Fitting a nanobody to a mixed polar and nonpolar surface

This site poses a problem of mixed chemistry. Aspartates and lysines lie among nonpolar side chains and exposed backbone, so a binder must cover greasy patches while offering partners to the polar groups it takes out of water. The target is a filamentous hemagglutinin family N-terminal domain-containing protein from Actinomycetes, possibly just one domain of it. The binder is a nanobody.

Target sequence: MFAPVDSAFAKIDAATIEKLKTDDALLTKILTYHVVPGQISPDKIAGDQKSVQTGTVKVTGSGNVIKVNDANVICGGVKTANATVYLIDSVLMPA

Starting nanobody: DVQLVESGGGSVQAGGSLRLSCAASGKTFSSYIMGWFRQAPGKEREGVAAGNRYLDLLYYADSVKGRFTVSLDNAENTVYLQMNSLKPEDTALYYCAAVAYLAKNYLNPEEYNYWGQGTQVTVSS

The predicted pose of the binder on its target:
Amino acid sequence: MFAPVDSAFAKIDAATIEKLKTDDALLTKILTYHVVPGQISPDKIAGDQKSVQTGTVKVTGSGNVIKVNDANVICGGVKTANATVYLIDSVLMPA
Amino acid sequence: DVQLVESGGGSVQAGGSLRLSCAASGKTFSSYIMGWFRQAPGKEREGVAAGNRYLDLLYYADSVKGRFTVSLDNAENTVYLQMNSLKPEDTALYYCAAVAYLAKNYLNPEEYNYWGQGTQVTVSS
Repeated sequence: MFAPVDSAFAKIDAATIEKLKTDDALLTKILTYHVVPGQISPDKIAGDQKSVQTGTVKVTGSGNVIKVNDANVICGGVKTANATVYLIDSVLMPA
Repeated sequence: DVQLVESGGGSVQAGGSLRLSCAASGKTFSSYIMGWFRQAPGKEREGVAAGNRYLDLLYYADSVKGRFTVSLDNAENTVYLQMNSLKPEDTALYYCAAVAYLAKNYLNPEEYNYWGQGTQVTVSS
């Protein structure tokens, strides 16, 4: 799961915010694009990953420098009961 | 990893029209936010127009509203800038740019990750 931090949400322009407030289907597609099925550790996350939205996310880099569709991973591999969470600095657009 | 190639620049008389194209390589280009920028000699690069095709949103600088139109063609992985009623002040090197995530200001060049080489537009009086 790729979770944008609060500062990533602050980087969204007003027109996009208004569009997403009025279109639940688009909002759902964007949110589910951030979800990859399964728990994938940092050493296995690199490559093309298929999202729940069905679009592919491209994970590049290794170690301390990991990117998702050019967004930076700022904290990754946080395990929870249901997910491994990767914090990202931008909100992704579906591919 | 995305390559952008502009074309369609040239010389035209004031009042004329030009259509710029930006061809992109990459399978997921339909999700990219695309922008057009220009830089005249001795000036800073400025945003002209931008589009987010996924959300169907378009953005224009005040100086070009009503004269320029941006459009996107997913089938050809191409973005267009239709420039009408051209003025000598529109003379500049025009760049195409792309970014794959949401940003605050799509007319700000610092928001974009990928850039083309540019195509020259010259408008004579």

All structures and binding changes here come from a computational model, and none is measured. Numbering runs sequentially along each chain, without an antibody scheme. Each step makes one or more swaps in the parent sequence, meaning the best nanobody so far, and is judged against it.

Step 1. What does Y59->H in CDR2 do to the interaction with the target? Prediction: it loosens it greatly. The binder's Y59 hydrogen-bonds to target D13 and rests against D13 and A15. Histidine can also donate a hydrogen bond, but it is shorter and may not reach. The variant cannot be placed reliably, so its contacts are unknown, and the parent sequence stays.

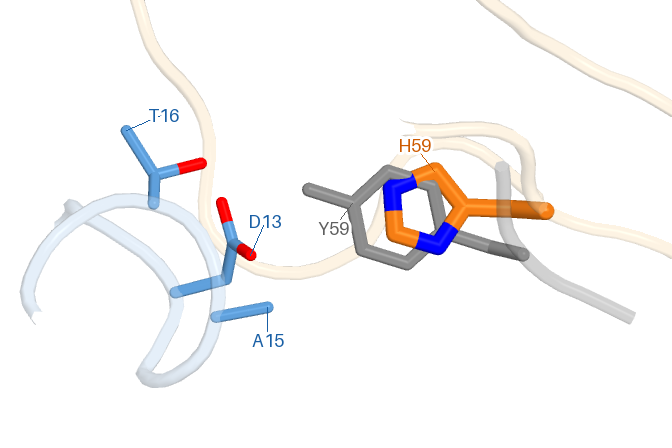
Y59->H beside target D13, A15 and T16, with the old side chain gray, the new one orange and target residues blue. The close-ups each come from a single predicted structure, whose polar contacts are dashed; the discussion ignores those that don't recur across predictions.

Step 2. Is the variant with A100->M and Y114->E, both in CDR3, worse at binding than the parent sequence? Prediction: yes, far worse, with no dependable pose. The binder's A100 pairs backbone to backbone with target M93, while Y114 lies against target D70 and hydrogen-bonds to it. Glutamate would replace that donor with a repelling charge, and methionine may crowd the loop. Either could be responsible, and neither is kept.

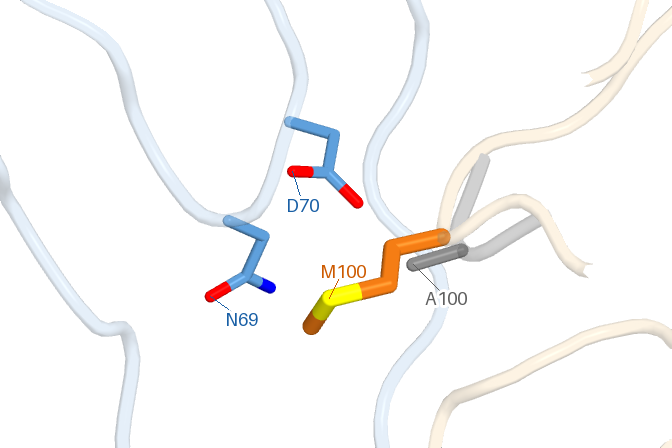
A100->M near target N69 and D70.

Step 3. Does A103->D in CDR3 disrupt association with the target? Prediction: yes, severely, and the swap is dropped. The binder's A103 makes backbone hydrogen bonds with target K11 and D13, holding the two chains close. The variant's pose is uncertain, but aspartate probably brings unwelcome bulk and a negative charge near D13.

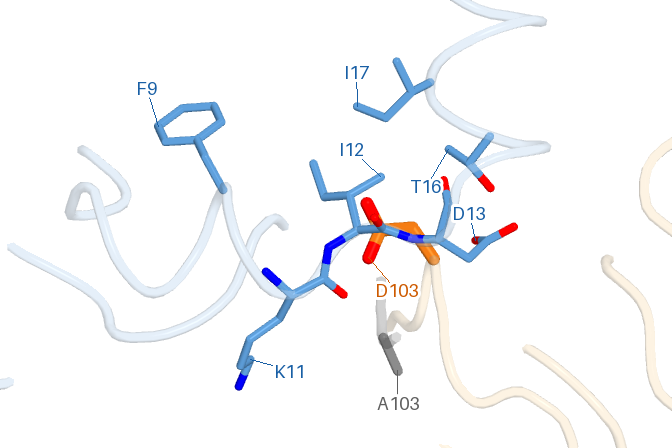
A103->D laid onto the earlier pose, near target K11, I12 and D13.

Step 4. Gain, loss or no change from L55->M in CDR2? Prediction: a large loss, so leucine stays. The binder's L55 nestles against target T16 and L26. Methionine is also nonpolar, but its flexible, unbranched chain may fit less snugly. No trustworthy complex emerges, and the old contacts do not explain so large an effect.

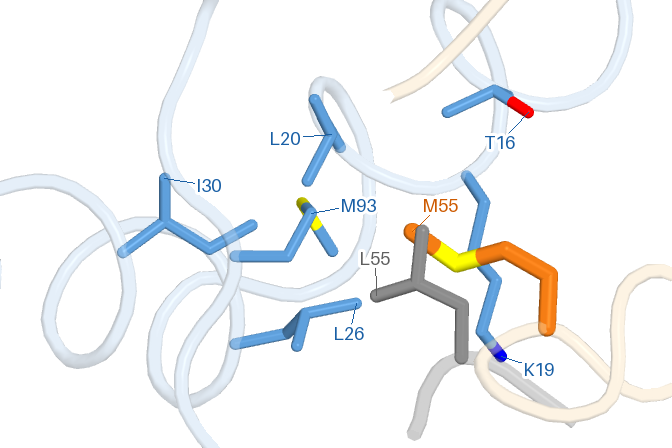
L55->M among target T16, K19, L26 and M93.

Step 5. Would a variant with T28->N in CDR1 plus L102->I and Y106->R in CDR3 bind better or worse? Prediction: much worse, with no settled pose, and it is set aside. The binder's T28 only grazes target A95, and Y106 leans on target D13. L102 sits among target I12, T16, V91 and M93, and bonds to the V91 backbone. Isoleucine branches closer to the backbone and might upset that fit, though the three effects cannot be separated.

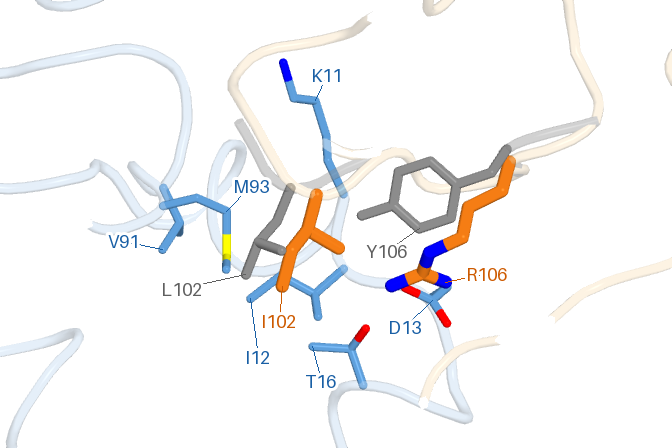
L102->I and Y106->R laid onto the earlier pose, near target D13, T16, V91 and M93.

Step 6. Does N113->Y in CDR3 tighten or loosen the complex? Prediction: it loosens it sharply, and asparagine stays. The binder's N113 hardly reaches target D70, so lost contact explains little. A large ring may crowd the neighboring CDR3 residues, but the model offers no reliable structure to check.

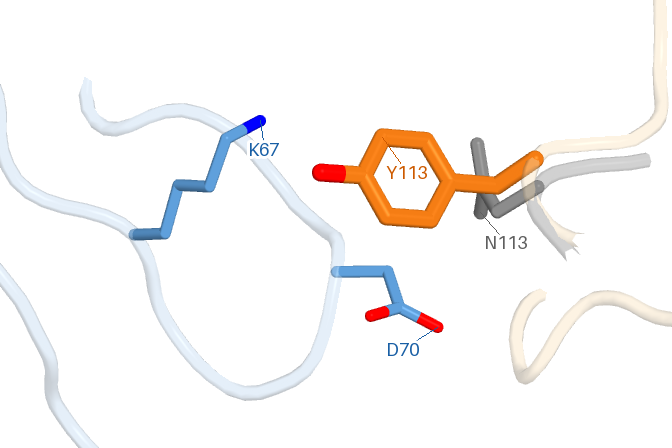
N113->Y near target K67 and D70.

Step 7. What do I33->V in CDR1 and A103->H in CDR3 do to the interaction? Prediction: they weaken it greatly, leaving the pose unresolved. The binder's I33 just brushes target M93, and valine trims it by one carbon. Histidine is the more obvious suspect, since it adds a ring where the binder's backbone meets target K11 and D13. Both are dropped.

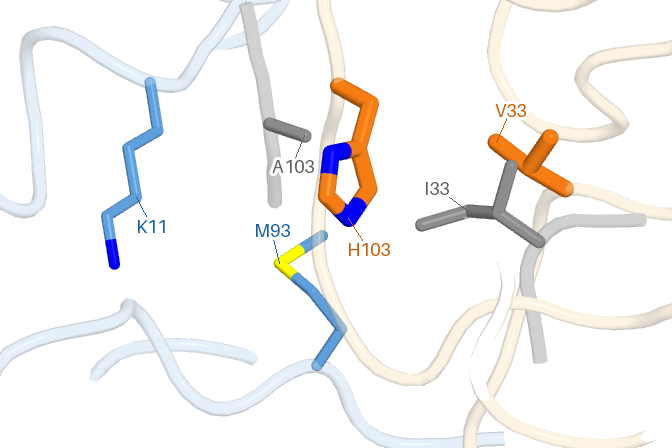
A103->H and I33->V near target K11 and M93.

Step 8. Is the variant with I33->T and A103->Y worse at binding than the parent sequence? Prediction: yes, by a wide margin, so it is discarded. Threonine adds polarity near target M93, and tyrosine adds bulk near target K11 and D13. The pose is again doubtful. Steps 3, 7 and 8 together suggest little room at binder position 103, though only aspartate is tested alone.

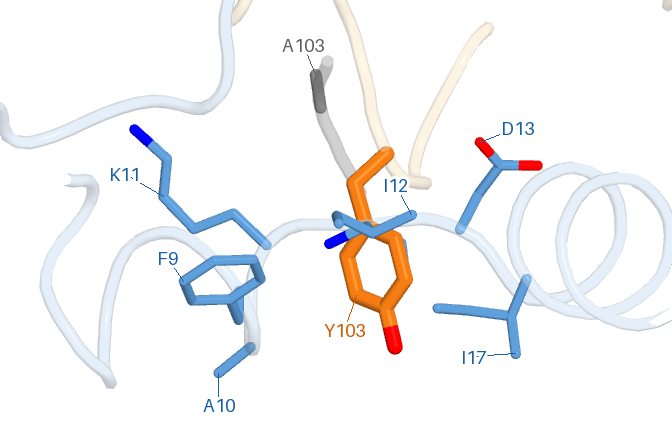
A103->Y laid onto the earlier pose, near target K11, I12 and D13.

Step 9. Do S31->T in CDR1 and A100->R in CDR3 disrupt association? Prediction: yes, badly, and no credible pose results. The binder's S31 touches target A95, where threonine adds a methyl group. Arginine at 100 might seem suited to nearby target D70, but its length could disturb the backbone pairing with M93. The cause is unresolved, and the parent sequence stands.

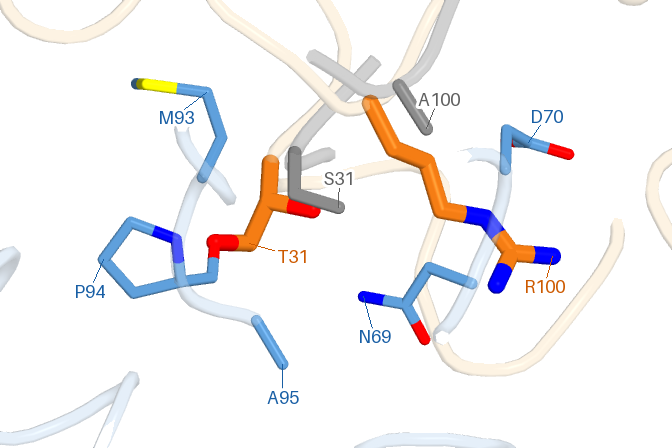
A100->R and S31->T near target D70, M93 and A95.

Step 10. Gain, loss or no change from S31->N in CDR1 with Y54->M in CDR2? Prediction: a gain, and this becomes the parent sequence. The binder's N31 touches target A95, as serine does. M54 keeps tyrosine's contacts with target M93 and P94 but trades L26 for K29 and I30, perhaps because a flexible chain can follow this largely nonpolar surface. Binder L55 also picks up target K19. Against that, binder A103 loses its backbone bond to target K11, and binder K27 approaches the like charge of target K58. Neither swap can be credited alone.

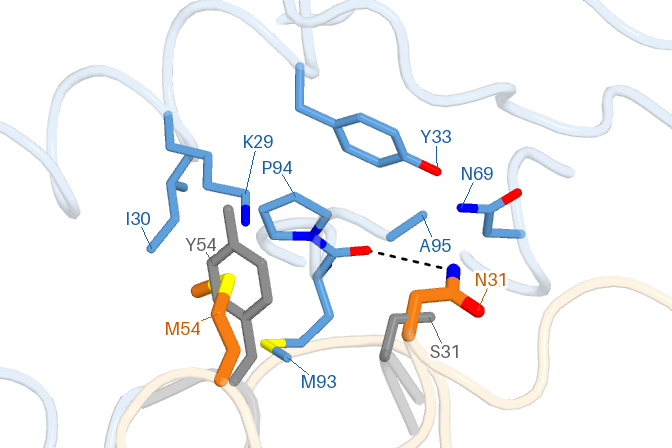
Y54->M and S31->N near target K29, I30, M93, P94 and A95.

Step 11. Would a variant with S30->N and I33->L in CDR1 plus Y101->W in CDR3 bind better or worse? Prediction: far worse, with its placement in doubt, so none carries forward. The binder's S30 skims target P94 and A95, I33 now rests on target M93, and Y101 lies against target D70, A71 and S90. Tryptophan may be too broad there, or leucine may reshape the contact with M93.

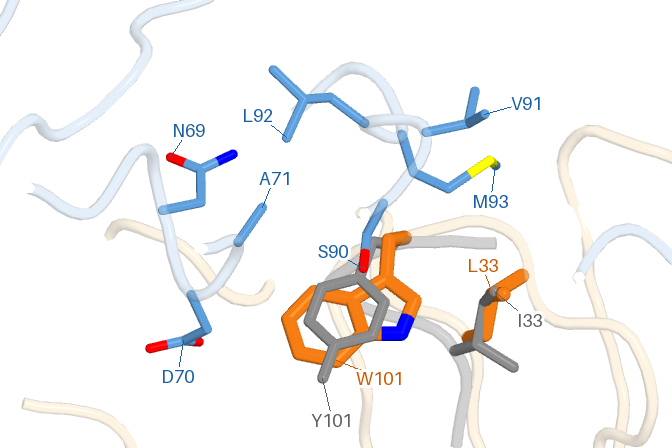
Y101->W and I33->L near target D70, A71, S90 and M93.

Step 12. Do Y32->E in CDR1 with Y101->I and L102->R in CDR3 tighten or loosen the complex? Prediction: they loosen it drastically, and all are dropped. No firm pose is found, and each swap has a plausible cost. Glutamate puts negative charge where Y32 grazes target D70, isoleucine offers that polar region no side-chain donor, and arginine brings charge to leucine's seat among target I12, T16 and V91.

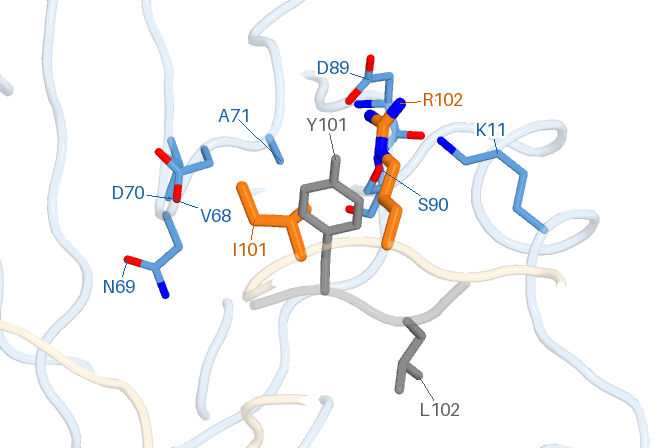
Y101->I and L102->R laid onto the earlier pose, near target K11, D70, A71 and S90.

Step 13. What do S30->V in CDR1, M54->Y in CDR2 and Y101->R in CDR3 do to the interaction? Prediction: they tighten it, giving a new parent sequence. The binder's V30 settles against target N69, whereas serine only skims P94 and A95. Y54 returns to target L26, M93 and P94, giving up K29 and I30. R101 stays against target D70 and S90, leaves A71, and adds a hydrogen bond to the D70 backbone. A long, positive donor plausibly suits this acidic spot, although no swap is isolated. The binder also shifts: V99 meets target D70, and A100 exchanges its backbone bond to target M93 for bonds to D70.

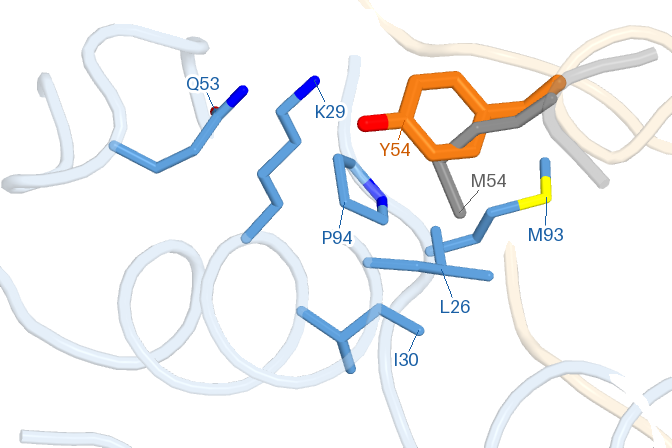
M54->Y near target L26, K29, I30, M93 and P94.

Step 14. Is the variant with I33->V in CDR1 plus A100->F and Y106->L in CDR3 worse at binding than the parent sequence? Prediction: yes, much worse, with no convincing pose, so it is not kept. The binder's A100 now sits close against target D70, where a phenyl ring may not fit. The other swaps shrink side chains that touch target M93 and D13, and could also contribute.

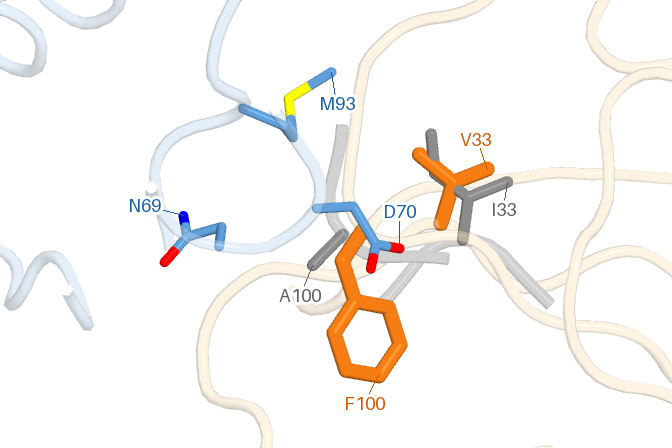
A100->F and I33->V near target N69, D70 and M93.

Step 15. Do D56->F in CDR2 with A100->R and N113->F in CDR3 disrupt association? Prediction: yes, severely, and the parent sequence stays. The binder's D56 is only just in reach of target K19, but A100 and N113 both now hydrogen-bond to target D70. Phenylalanine at 113 cannot make asparagine's side-chain bonds, and arginine may crowd position 100. With the pose undetermined, these remain guesses.

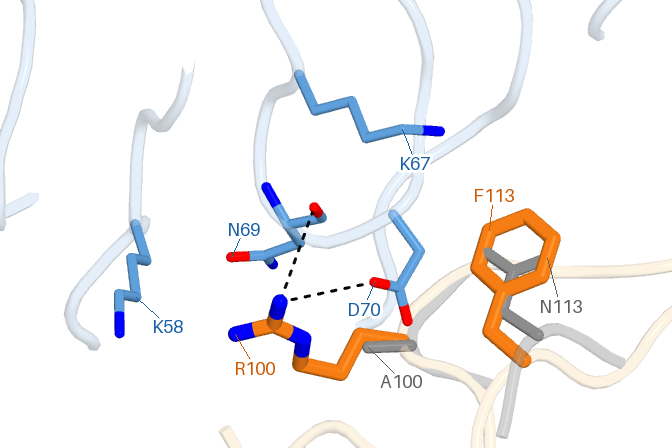
A100->R and N113->F near target K67, N69 and D70.

Step 16. Gain, loss or no change from A100->Y with R101->K in CDR3? Prediction: a large loss, without a reliable pose, so both are dropped. Lysine keeps arginine's charge but may miss its hydrogen bond to the backbone of target D70. Tyrosine adds bulk beside the same residue. Every enlargement of binder A100 accompanies a steep predicted loss, which suggests tight space, although other swaps are always present.

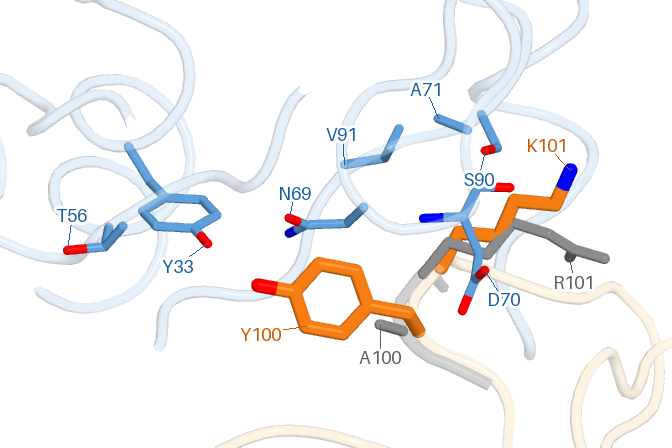
A100->Y and R101->K laid onto the earlier pose, near target N69, D70 and S90.

Step 17. Would a variant with V99->Y and Y106->R in CDR3 bind better or worse? Prediction: far worse, and it is set aside with its pose unclear. The binder's V99 touches target D70, where tyrosine may be too large. Arginine could in principle pair with target D13, but it removes the flat ring that lies there. As in step 5, its own effect is hidden by the accompanying change.

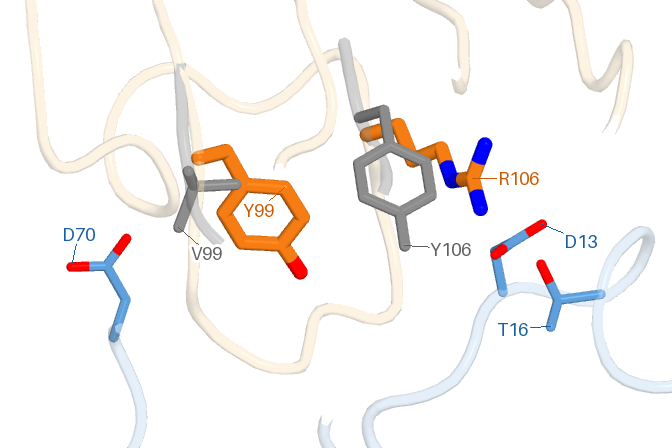
Y106->R and V99->Y laid onto the earlier pose, near target D13, T16 and D70.

Step 18. Does N31->S in CDR1 tighten or loosen the complex? Prediction: it tightens it, and serine enters the parent sequence. The binder's N31 simply rests against target M93 and A95. Serine keeps the A95 contact and hydrogen-bonds to the M93 backbone, probably because its short side chain places the hydroxyl well. Binder Y54 gains target A95 but loses L26, L55 gains M93, and L102 gains T16, while binder I33 and N52 leave M93. This lone swap shows that the model prefers serine in this background.

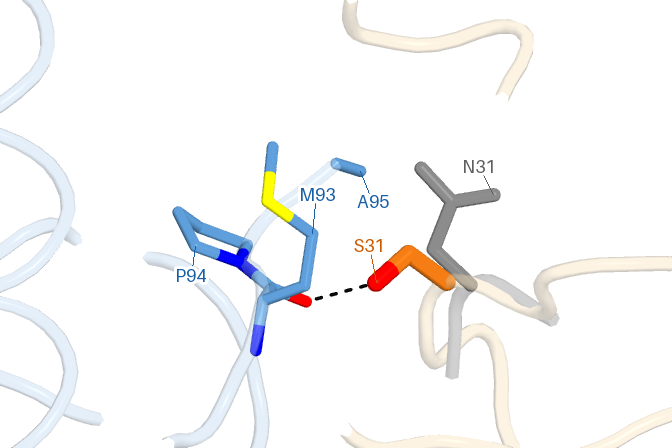
N31->S beside target M93, P94 and A95.

Step 19. What does Y114->P in CDR3 do to the interaction? Prediction: it loosens it greatly, so tyrosine stays. The binder's Y114 covers target D70 and hydrogen-bonds to it. Proline lacks both the aromatic ring and the hydroxyl, and it constrains the backbone. Any of these could matter, as the variant has no dependable pose.

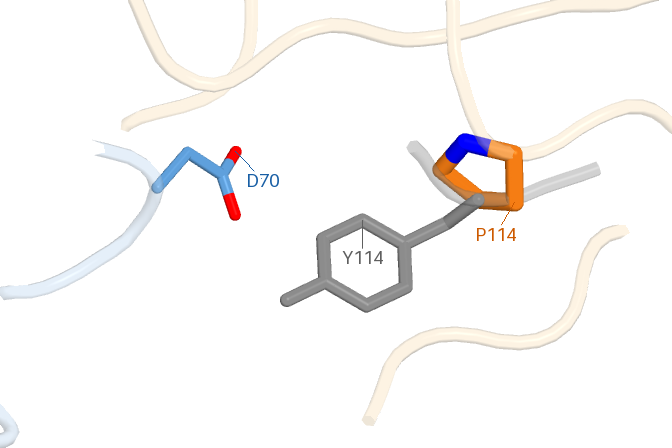
Y114->P beside target D70.

The best design overall comes from step 18. Its modelled interface is confident, and it is predicted to bind far better than the start. Because positions 31 and 54 return to their original residues, it differs only by S30->V and Y101->R.

Final nanobody: DVQLVESGGGSVQAGGSLRLSCAASGKTFVSYIMGWFRQAPGKEREGVAAGNRYLDLLYYADSVKGRFTVSLDNAENTVYLQMNSLKPEDTALYYCAAVARLAKNYLNPEEYNYWGQGTQVTVSS

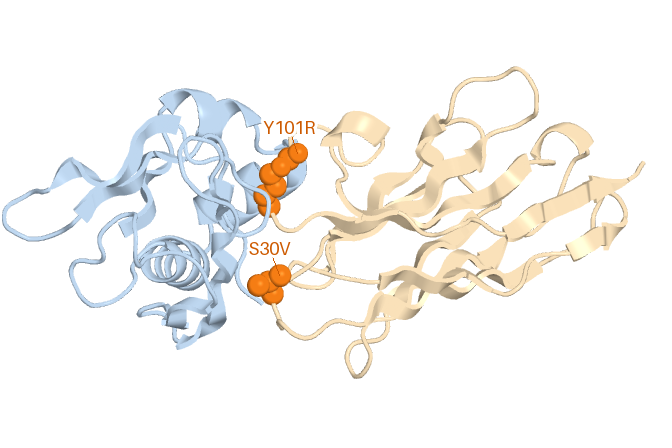
The final complex, with the target pale blue, the binder pale orange and side chains that differ from the start as orange spheres.

The predictions favor a binder that surrounds target D70 with hydrogen-bond partners: R101, N113, Y114 and the backbone of a small A100, with V99 alongside and V30 on target N69. At target K11 and D13, they favor close backbone pairing through binder A103 and K104, with the tyrosines Y59 and Y106 against D13. The more nonpolar patch takes leucines, with binder L102 on target I12, T16, V91 and M93, and L55 and L57 along the helix bearing T16 and K19. Near the target's C-terminus, binder Y54 covers M93 and A95, and a small S31 bonds to the M93 backbone. Binder D1 keeps a salt bridge to target K58.

The predictions argue against aspartate at binder position 103, a large ring at 113, proline at 114, and even the modest swaps Y59->H and L55->M. With less certainty, because the swaps come in groups, they also disfavor bulk at 100 and 103, a change of shape or charge at 102, loss of the ring at 106, and added negative charge near target D70.